# Nanobody substitutions against PTS lactose/cellobiose transporter subunit IIA

The target is PTS lactose/cellobiose transporter subunit IIA.

Target sequence: MADQAGSVEELANPPYEAVSFQIISFAGTAKSCYLEAIECAKRGEDPNELIEQGDEAFRAASEAHHQALQMEAQGTLGCGLLLIHAETILISAETIKGLLPTIVELAER

Starting nanobody, numbered sequentially along the chain: QVQLVESGGGLVQPGGSLRLSCAASGFTLSLFPMTWVRQAPGKGPEWIATILHEDFTLYDDSTKGRFTISRDNAKNTLYLQMTSLKPEDTALYYCAKMTLKNPDVYSVDFPYRGPGTQVTVSS

Folding the sequences together gives this model.
Amino acid sequence: MADQAGSVEELANPPYEAVSFQIISFAGTAKSCYLEAIECAKRGEDPNELIEQGDEAFRAASEAHHQALQMEAQGTLGCGLLLIHAETILISAETIKGLLPTIVELAER
Amino acid sequence: QVQLVESGGGLVQPGGSLRLSCAASGFTLSLFPMTWVRQAPGKGPEWIATILHEDFTLYDDSTKGRFTISRDNAKNTLYLQMTSLKPEDTALYYCAKMTLKNPDVYSVDFPYRGPGTQVTVSS
């Protein structure tokens, strides 16, 4: 019987913080770009560059999220409030992304 | 045309305080994580602090409790409040905008940074 994790305290700190902050940074950037794209559309400005920046950031956030899932499934990543916060930002960005075409259309008239 | 311009540095005695400013133009500062980095002569760059979305802040252990990162989104300006300054805090301080090429918030390699402002702590 193998216990690959040992204590959570011994294994959690460097990979847990690193992946959590990657997700926070990339998902936060995606969310911010999408929200600013909406503001551009409200002003009659072209939102497309901001949408593209948001999509690039969202892809990076999704890759970090998939890495975190693999690490947790292998028992090399614990879960705590920081990672939960990171995942809530990712879900928030994903929701805004899914609504973005409709919101931009409504904002343009 | 991202531009960052730091100010507020100078000569200060040990134990003193300074507030550094980083004025941003060409982008909306609040959309991105922002970082302060310092570099002493003859040494490599040293990460100081990062402010993330929702004003979540991270600090290097050596300056934690003495330095405070903040921003004023209406002025598009980042700040570093420094207190209890020591001679070892003498360095060029610059701000940086995080990009997707810098996946680690502790990174010191920034294509978008200002020229810096000199802080000298001496008797």

Nothing here is measured: all structures and binding effects are computational predictions.

## Round 1: V105L

The template, meaning the best design so far, is initially the starting nanobody, whose CDR3 Val105 rests against target Phe21. With leucine there, it is predicted to bind worse. No reliable pose emerges, so crowding by the longer side chain is only a guess.

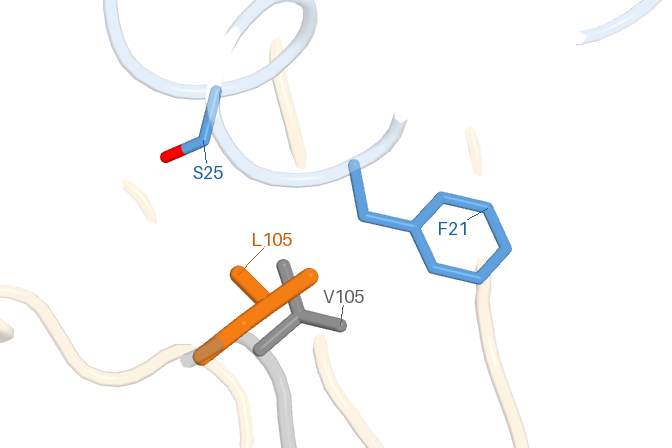
V105L beside target Phe21 and Ser25, with the old side chain gray, the new one orange and target residues blue. The close-ups each come from a single predicted structure, whose polar contacts are dashed; the text follows the consensus of the predictions, so the two can differ.

## Round 2: E54Y/L58W/L100R/P103H

Binder Glu54 grazes target Lys31 and His85, and Leu58 meets target Phe21. Binder Leu100 and Pro103 share target Phe26, with Leu100 also reaching target Glu56 and Ala57.

The variant comes out far behind in the prediction and cannot be placed confidently. Added bulk and polarity may disturb packing around both phenylalanines, but no substitution can be singled out.

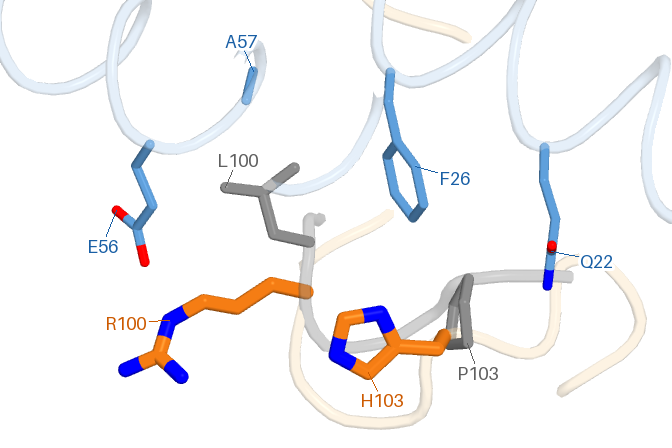
L100R/P103H laid onto the template's pose, near target Gln22, Phe26, Glu56 and Ala57.

## Round 3: L58K

Leu58 in CDR2 lies against target Phe21. Lysine leaves predicted binding about the same, and the template is kept. Lys58 still touches the ring and adds a salt bridge to target Glu17, whose benefit may be offset by drawing charges away from water.

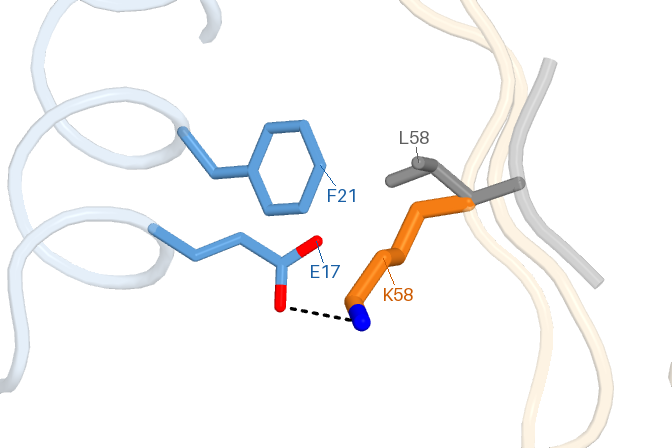
L58K with target Glu17 and Phe21.

## Round 4: T28K

Thr28 in CDR1 has no consistent contact with the target. With lysine, the modelled interaction gets stronger, and this variant becomes the template. Lys28 lies against target Glu36 and forms a salt bridge, so its length and charge probably supply a contact that threonine cannot.

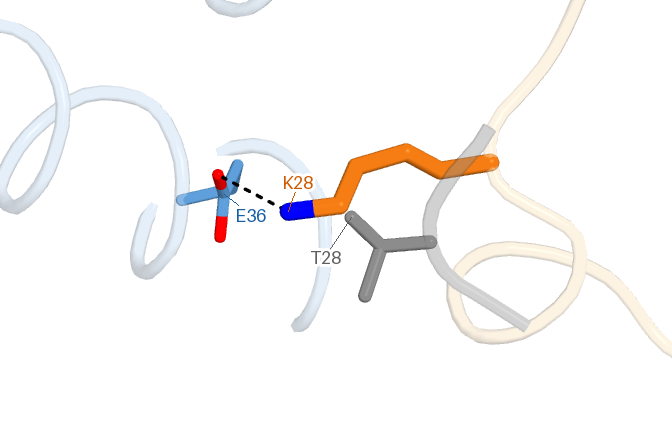
T28K with target Glu36.

## Round 5: K28D/S30V/F56M/Y106W

Binder Lys28 pairs with target Glu36, Ser30 brushes target Ser32, and Phe56 and Tyr106 both touch target Phe21. The set is predicted to destabilize the complex.

In a shifted pose, binder Asp28 and Val30 lack stable partners. Met56 meets target Phe21, Ile24 and Leu82, and Trp106 meets target Ala18 and Phe21. The lost salt bridge may contribute, as may binder Leu100 leaving target Phe26.

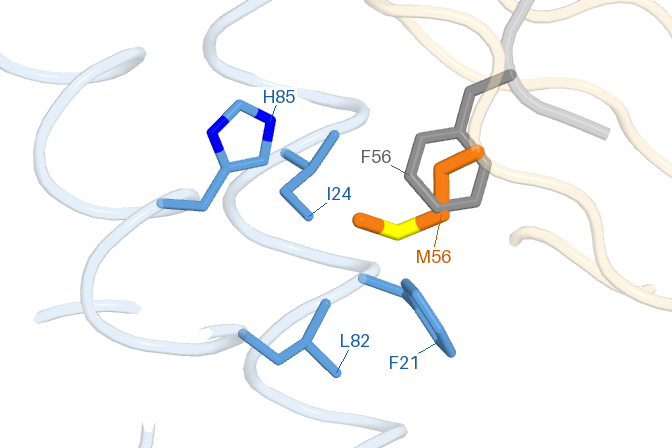
F56M among target Phe21, Ile24, Leu82 and His85.

## Round 6: K28Y/L31D/L100V/P103L

Binder Lys28 and Leu31 both contact target Glu36, while Leu100 and Pro103 share target Phe26. Replacing all four makes the modelled interaction weaker.

Tyr28 touches target Glu36 without a salt bridge, and Asp31 brings a negative charge close to it, which probably causes repulsion. Val100 loses target Phe26, although Leu103 keeps it.

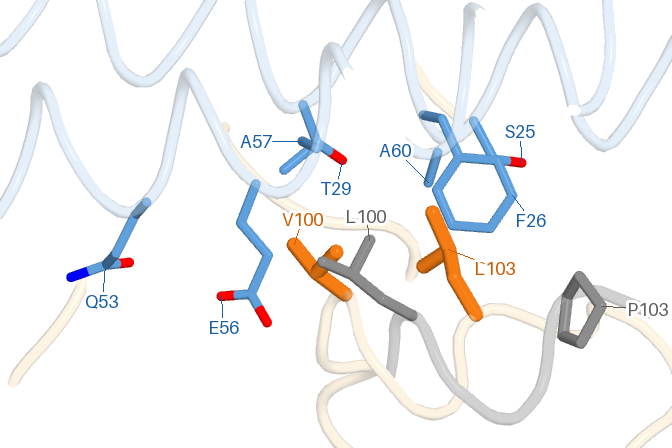
L100V/P103L near target Ser25, Phe26, Glu56 and Ala57.

## Round 7: L31I/H53F/F56L/T57A

Binder Leu31 touches target Ser32 and Glu36, His53 covers target Gly28 and Thr29, and Phe56 meets target Phe21. Binder Thr57 has no regular partner. The combination comes out ahead in the prediction, and all four substitutions carry forward.

Ile31 keeps target Ser32 and makes a backbone hydrogen bond to target Thr29. Phe53 spans target Gly28, Lys31 and Ile89, whereas binder Leu56 makes only glancing contact and Ala57 nothing steady. Glycine leaves room on a helix surface that may suit a phenyl ring, though this round does not isolate that effect.

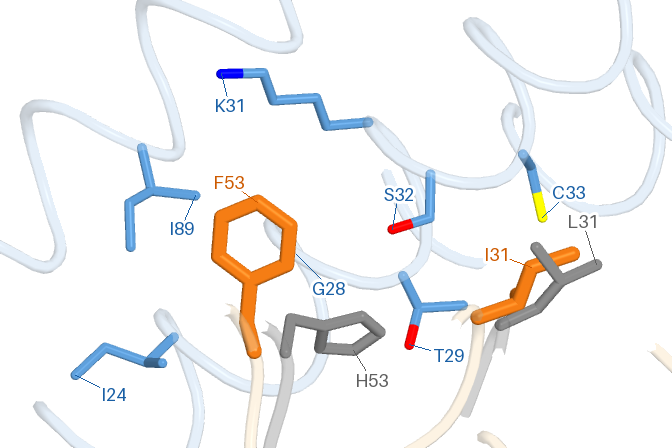
H53F/L31I with target Gly28, Thr29, Lys31, Ser32 and Ile89.

## Round 8: F53D

Binder Phe53 sits on target Gly28, Lys31 and Ile89. The aspartate variant is predicted to bind far worse. Asp53 hydrogen-bonds to target His85 but gives up the ring's packing, suggesting that a small charged group cannot replace broad coverage of this patch.

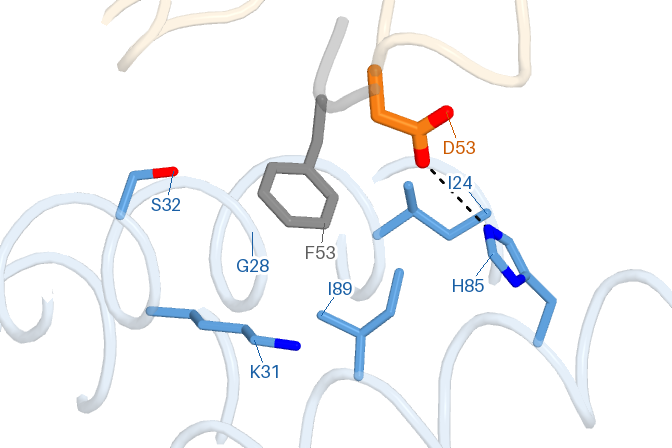
F53D near target Gly28, Lys31, His85 and Ile89.

## Round 9: I31L/F32V/L52K/L58Y

Binder Ile31 and Phe32 engage target Thr29, Leu52 lies on target Phe21 and Ile24, and Leu58 also meets that phenylalanine. The modelled interaction gets much weaker, with no dependable pose. Lysine at the hydrophobic contact of position 52 is a plausible culprit, but the others may share the blame.

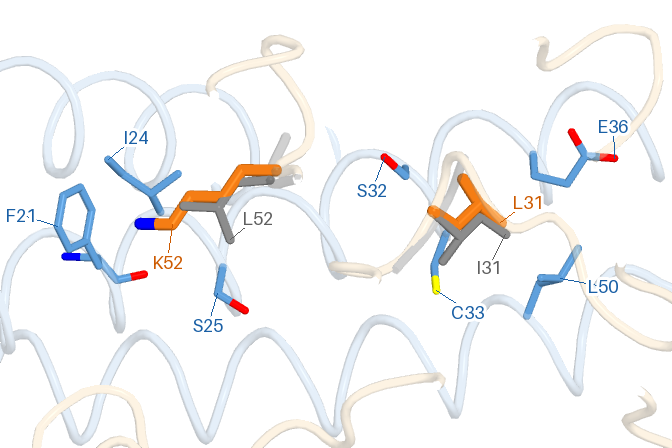
I31L/L52K laid onto the template's pose, with target Phe21, Ile24, Ser32 and Glu36.

## Round 10: K28T/I31A/F53H/L56F

Binder Lys28 pairs with target Glu36, Ile31 engages target Thr29 and Ser32, Phe53 covers target Gly28, and Leu56 skims target Phe21 and Ile24. This set falls far behind in the prediction, and its placement is uncertain.

Three substitutions restore starting residues, which casts suspicion on the small Ala31, although undoing earlier gains could also matter.

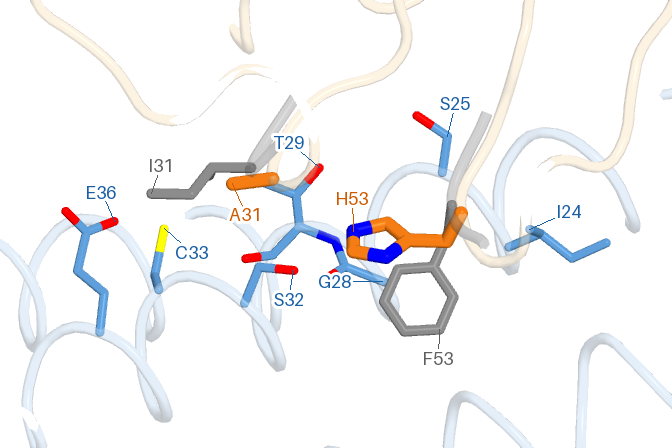
F53H/I31A with target Gly28, Thr29, Ser32 and Glu36.

## Round 11: I31L/E54R/L56M/Y106F

Binder Ile31 contacts target Thr29 and Ser32, and Tyr106 rests on target Phe21. Glu54 only brushes target His85, as Leu56 does target Phe21 and Ile24. The variant is predicted to bind worse.

Binder Leu31 and Phe106 preserve their predecessors' contacts, and Met56 settles on target Ile24. Arg54, however, approaches target Lys31, making repulsion between positive charges a likely contributor.

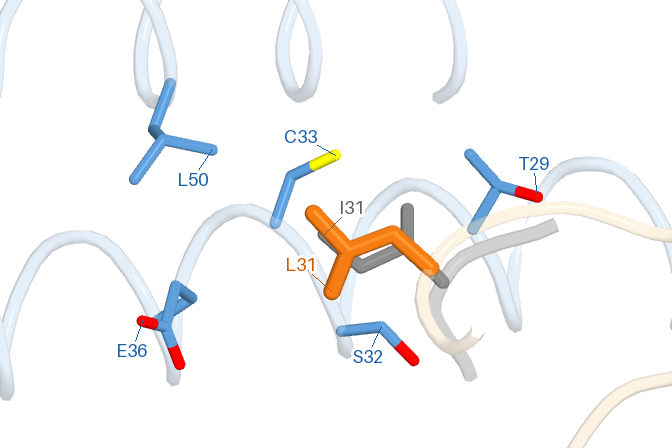
I31L beside target Thr29, Ser32, Cys33 and Glu36.

## Round 12: F53H/L100F/P103I/V108T

Binder Phe53 spans target Gly28, Lys31 and Ile89, Leu100 and Pro103 share target Phe26, and Val108 makes no lasting contact. Together, the substitutions are predicted to destabilize the complex.

His53 hydrogen-bonds to the backbone of target Thr29 but loses target Lys31 and Ile89. Phe100 leaves target Phe26, Ile103 retains it, and Thr108 stays unengaged. The lost packing may outweigh the new bond.

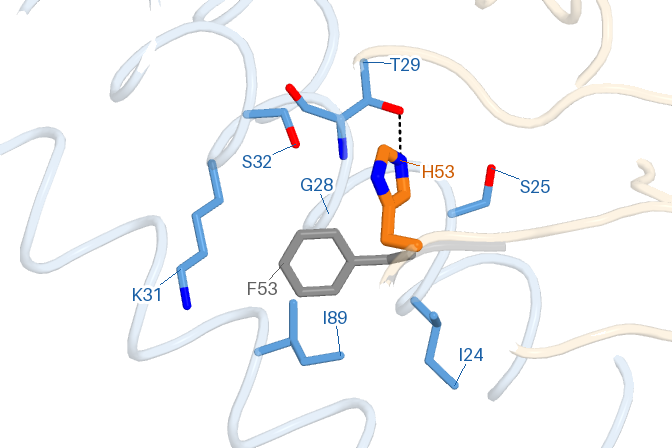
F53H among target Gly28, Thr29, Lys31 and Ile89.

## Round 13: L52I/L56F/Y106W/S107G

Binder Leu52 rests on target Phe21 and Ile24, which Leu56 only grazes. Tyr106 touches target Phe21, and binder Ser107 has no steady partner. This variant is predicted to bind better and becomes the template.

Ile52 adds target Ser25, and Phe56 sits against target Phe21, Ile24 and His85. Trp106 merely brushes target Ala18 and Gln22, and Gly107 remains unengaged. Elsewhere, CDR1 gains packing on target Cys33, Glu36 and Gln53, while some contacts lapse, including binder Leu100 with target Phe26. Fuller CDR2 packing may help, but the credit belongs to the set.

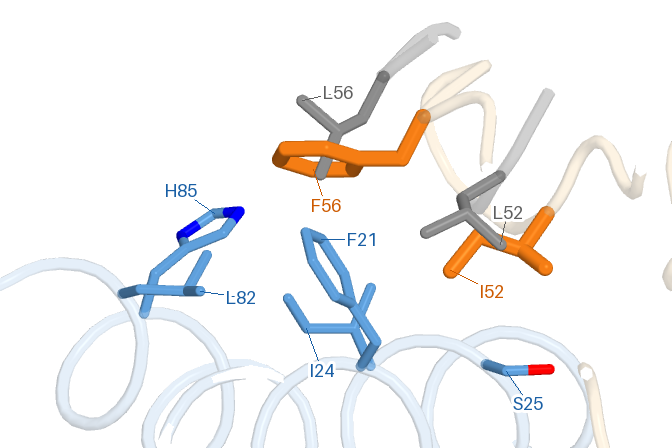
L52I/L56F with target Phe21, Ile24, Ser25 and His85.

## Round 14: K28S

Binder Lys28 still forms its salt bridge with target Glu36. Serine comes out roughly level in the prediction, so the template keeps lysine. Ser28 holds no stable contact, and the contacts do not explain why this costs so little. Perhaps the bridge matters less now that binder Ile31 also touches target Glu36.

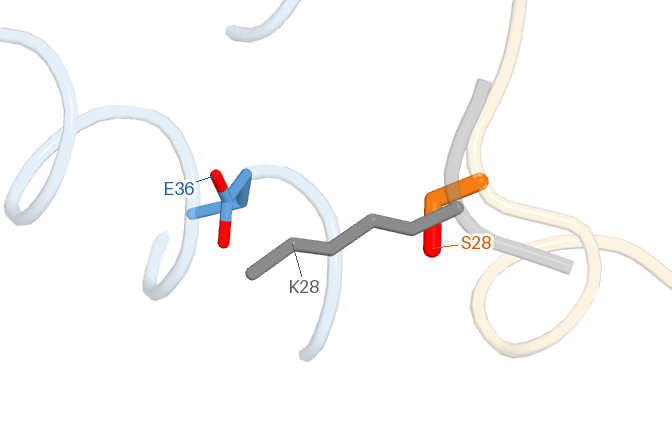
K28S beside target Glu36.

## Round 15: F56P/L58N/K97H/P103A

Binder Phe56 and Leu58 share target Phe21, Lys97 grazes target Gln53, and Pro103 meets target Phe26 and Ala60. The set is predicted to destabilize the complex greatly.

The nanobody adopts a different pose, with Asn58 touching target Ile24 and hydrogen-bonding to target His85, and the other three new residues disengaged. Stripping hydrophobic contacts from both CDR2 and CDR3 probably undermines the earlier arrangement.

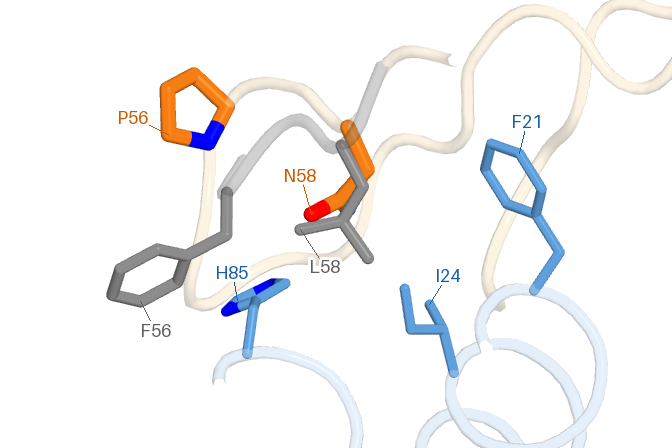
F56P/L58N with the old binder laid onto the new pose, near target Phe21, Ile24 and His85.

## Round 16: F32Y/E54T/L100I/P103A

Binder Phe32 contacts target Thr29, Cys33 and Gln53, and Glu54 hydrogen-bonds to target His85. Leu100 touches target Gln53 and Glu56, and Pro103 meets target Phe26 and Ala60. The modelled interaction becomes far weaker.

The pose shifts, with Tyr32 hydrogen-bonding to target Gln53 and Ile100 on target Glu56 and Ala57. Binder Thr54 and Ala103 lose contact, and binder Met98 and Val105 leave target Phe26. Uncovering that ring may explain much of the loss.

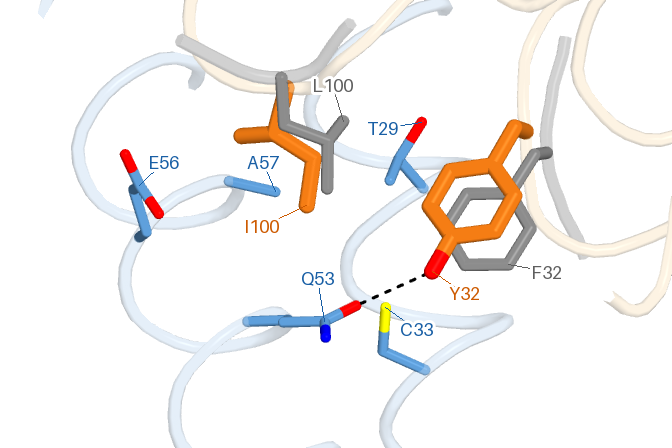
L100I/F32Y with target Thr29, Cys33, Gln53, Glu56 and Ala57.

## Round 17: I52D

Binder Ile52 nestles against target Phe21, Ile24 and Ser25. With aspartate, the design is predicted to bind far worse, and no trustworthy pose is found. The likely reason is the cost of burying a charge against a largely nonpolar surface.

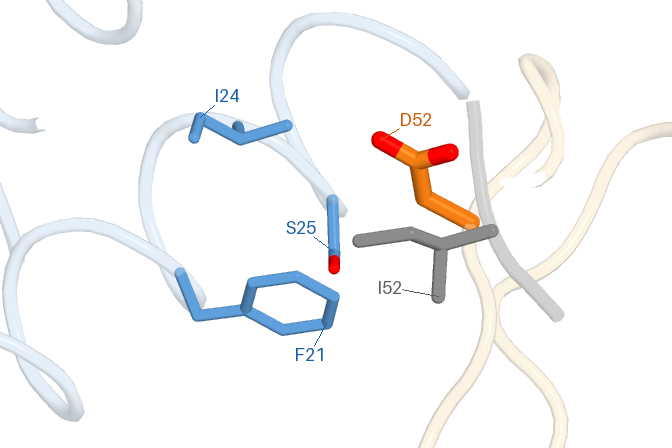
I52D near target Phe21, Ile24 and Ser25.

## The resulting design: T28K/L31I/L52I/H53F/T57A/Y106W/S107G

The round 13 template is the best overall, far ahead of the start in the prediction and with a confidently modelled interface.

Final sequence: QVQLVESGGGLVQPGGSLRLSCAASGFKLSIFPMTWVRQAPGKGPEWIATIIFEDFALYDDSTKGRFTISRDNAKNTLYLQMTSLKPEDTALYYCAKMTLKNPDVWGVDFPYRGPGTQVTVSS

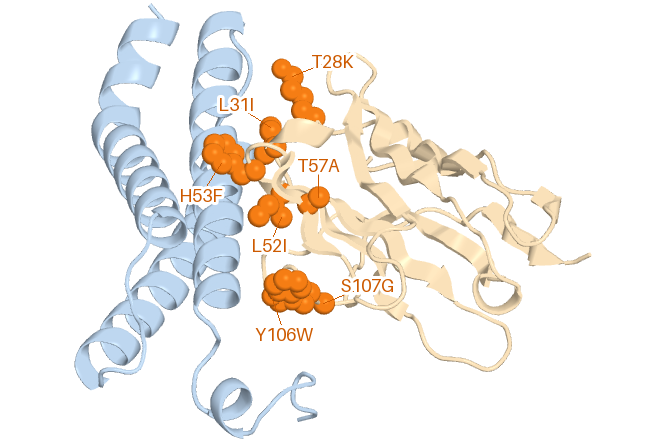
The whole final complex, with the target pale blue, the binder pale orange and side chains that differ from the start as orange spheres.

## What this target wants from a binder

The predictions favor a hydrophobic CDR2: binder Ile52, Phe56 and Leu58 around target Phe21, and Phe53 over target Ile24, Gly28 and Ile89. The clearest evidence is at positions 52 and 53, where aspartate alone sharply weakens predicted binding. Position 58 tolerates lysine.

In CDR1, they favor nonpolar Ile31 and Phe32 along target Thr29 to Cys33. Binder Lys28 opposite target Glu36 helps initially but appears dispensable later. In CDR3, the favored design covers target Phe26 with Met98, Pro103 and Val105, while binder Asp104 and the Val105 backbone hydrogen-bond to target Gln22.

The combined substitutions argue, less firmly, against acidic residues near target Glu36, arginine near target Lys31, and alanine at binder positions 31 or 103. Variants that trade hydrophobic packing for a hydrogen bond repeatedly come out behind in the predictions.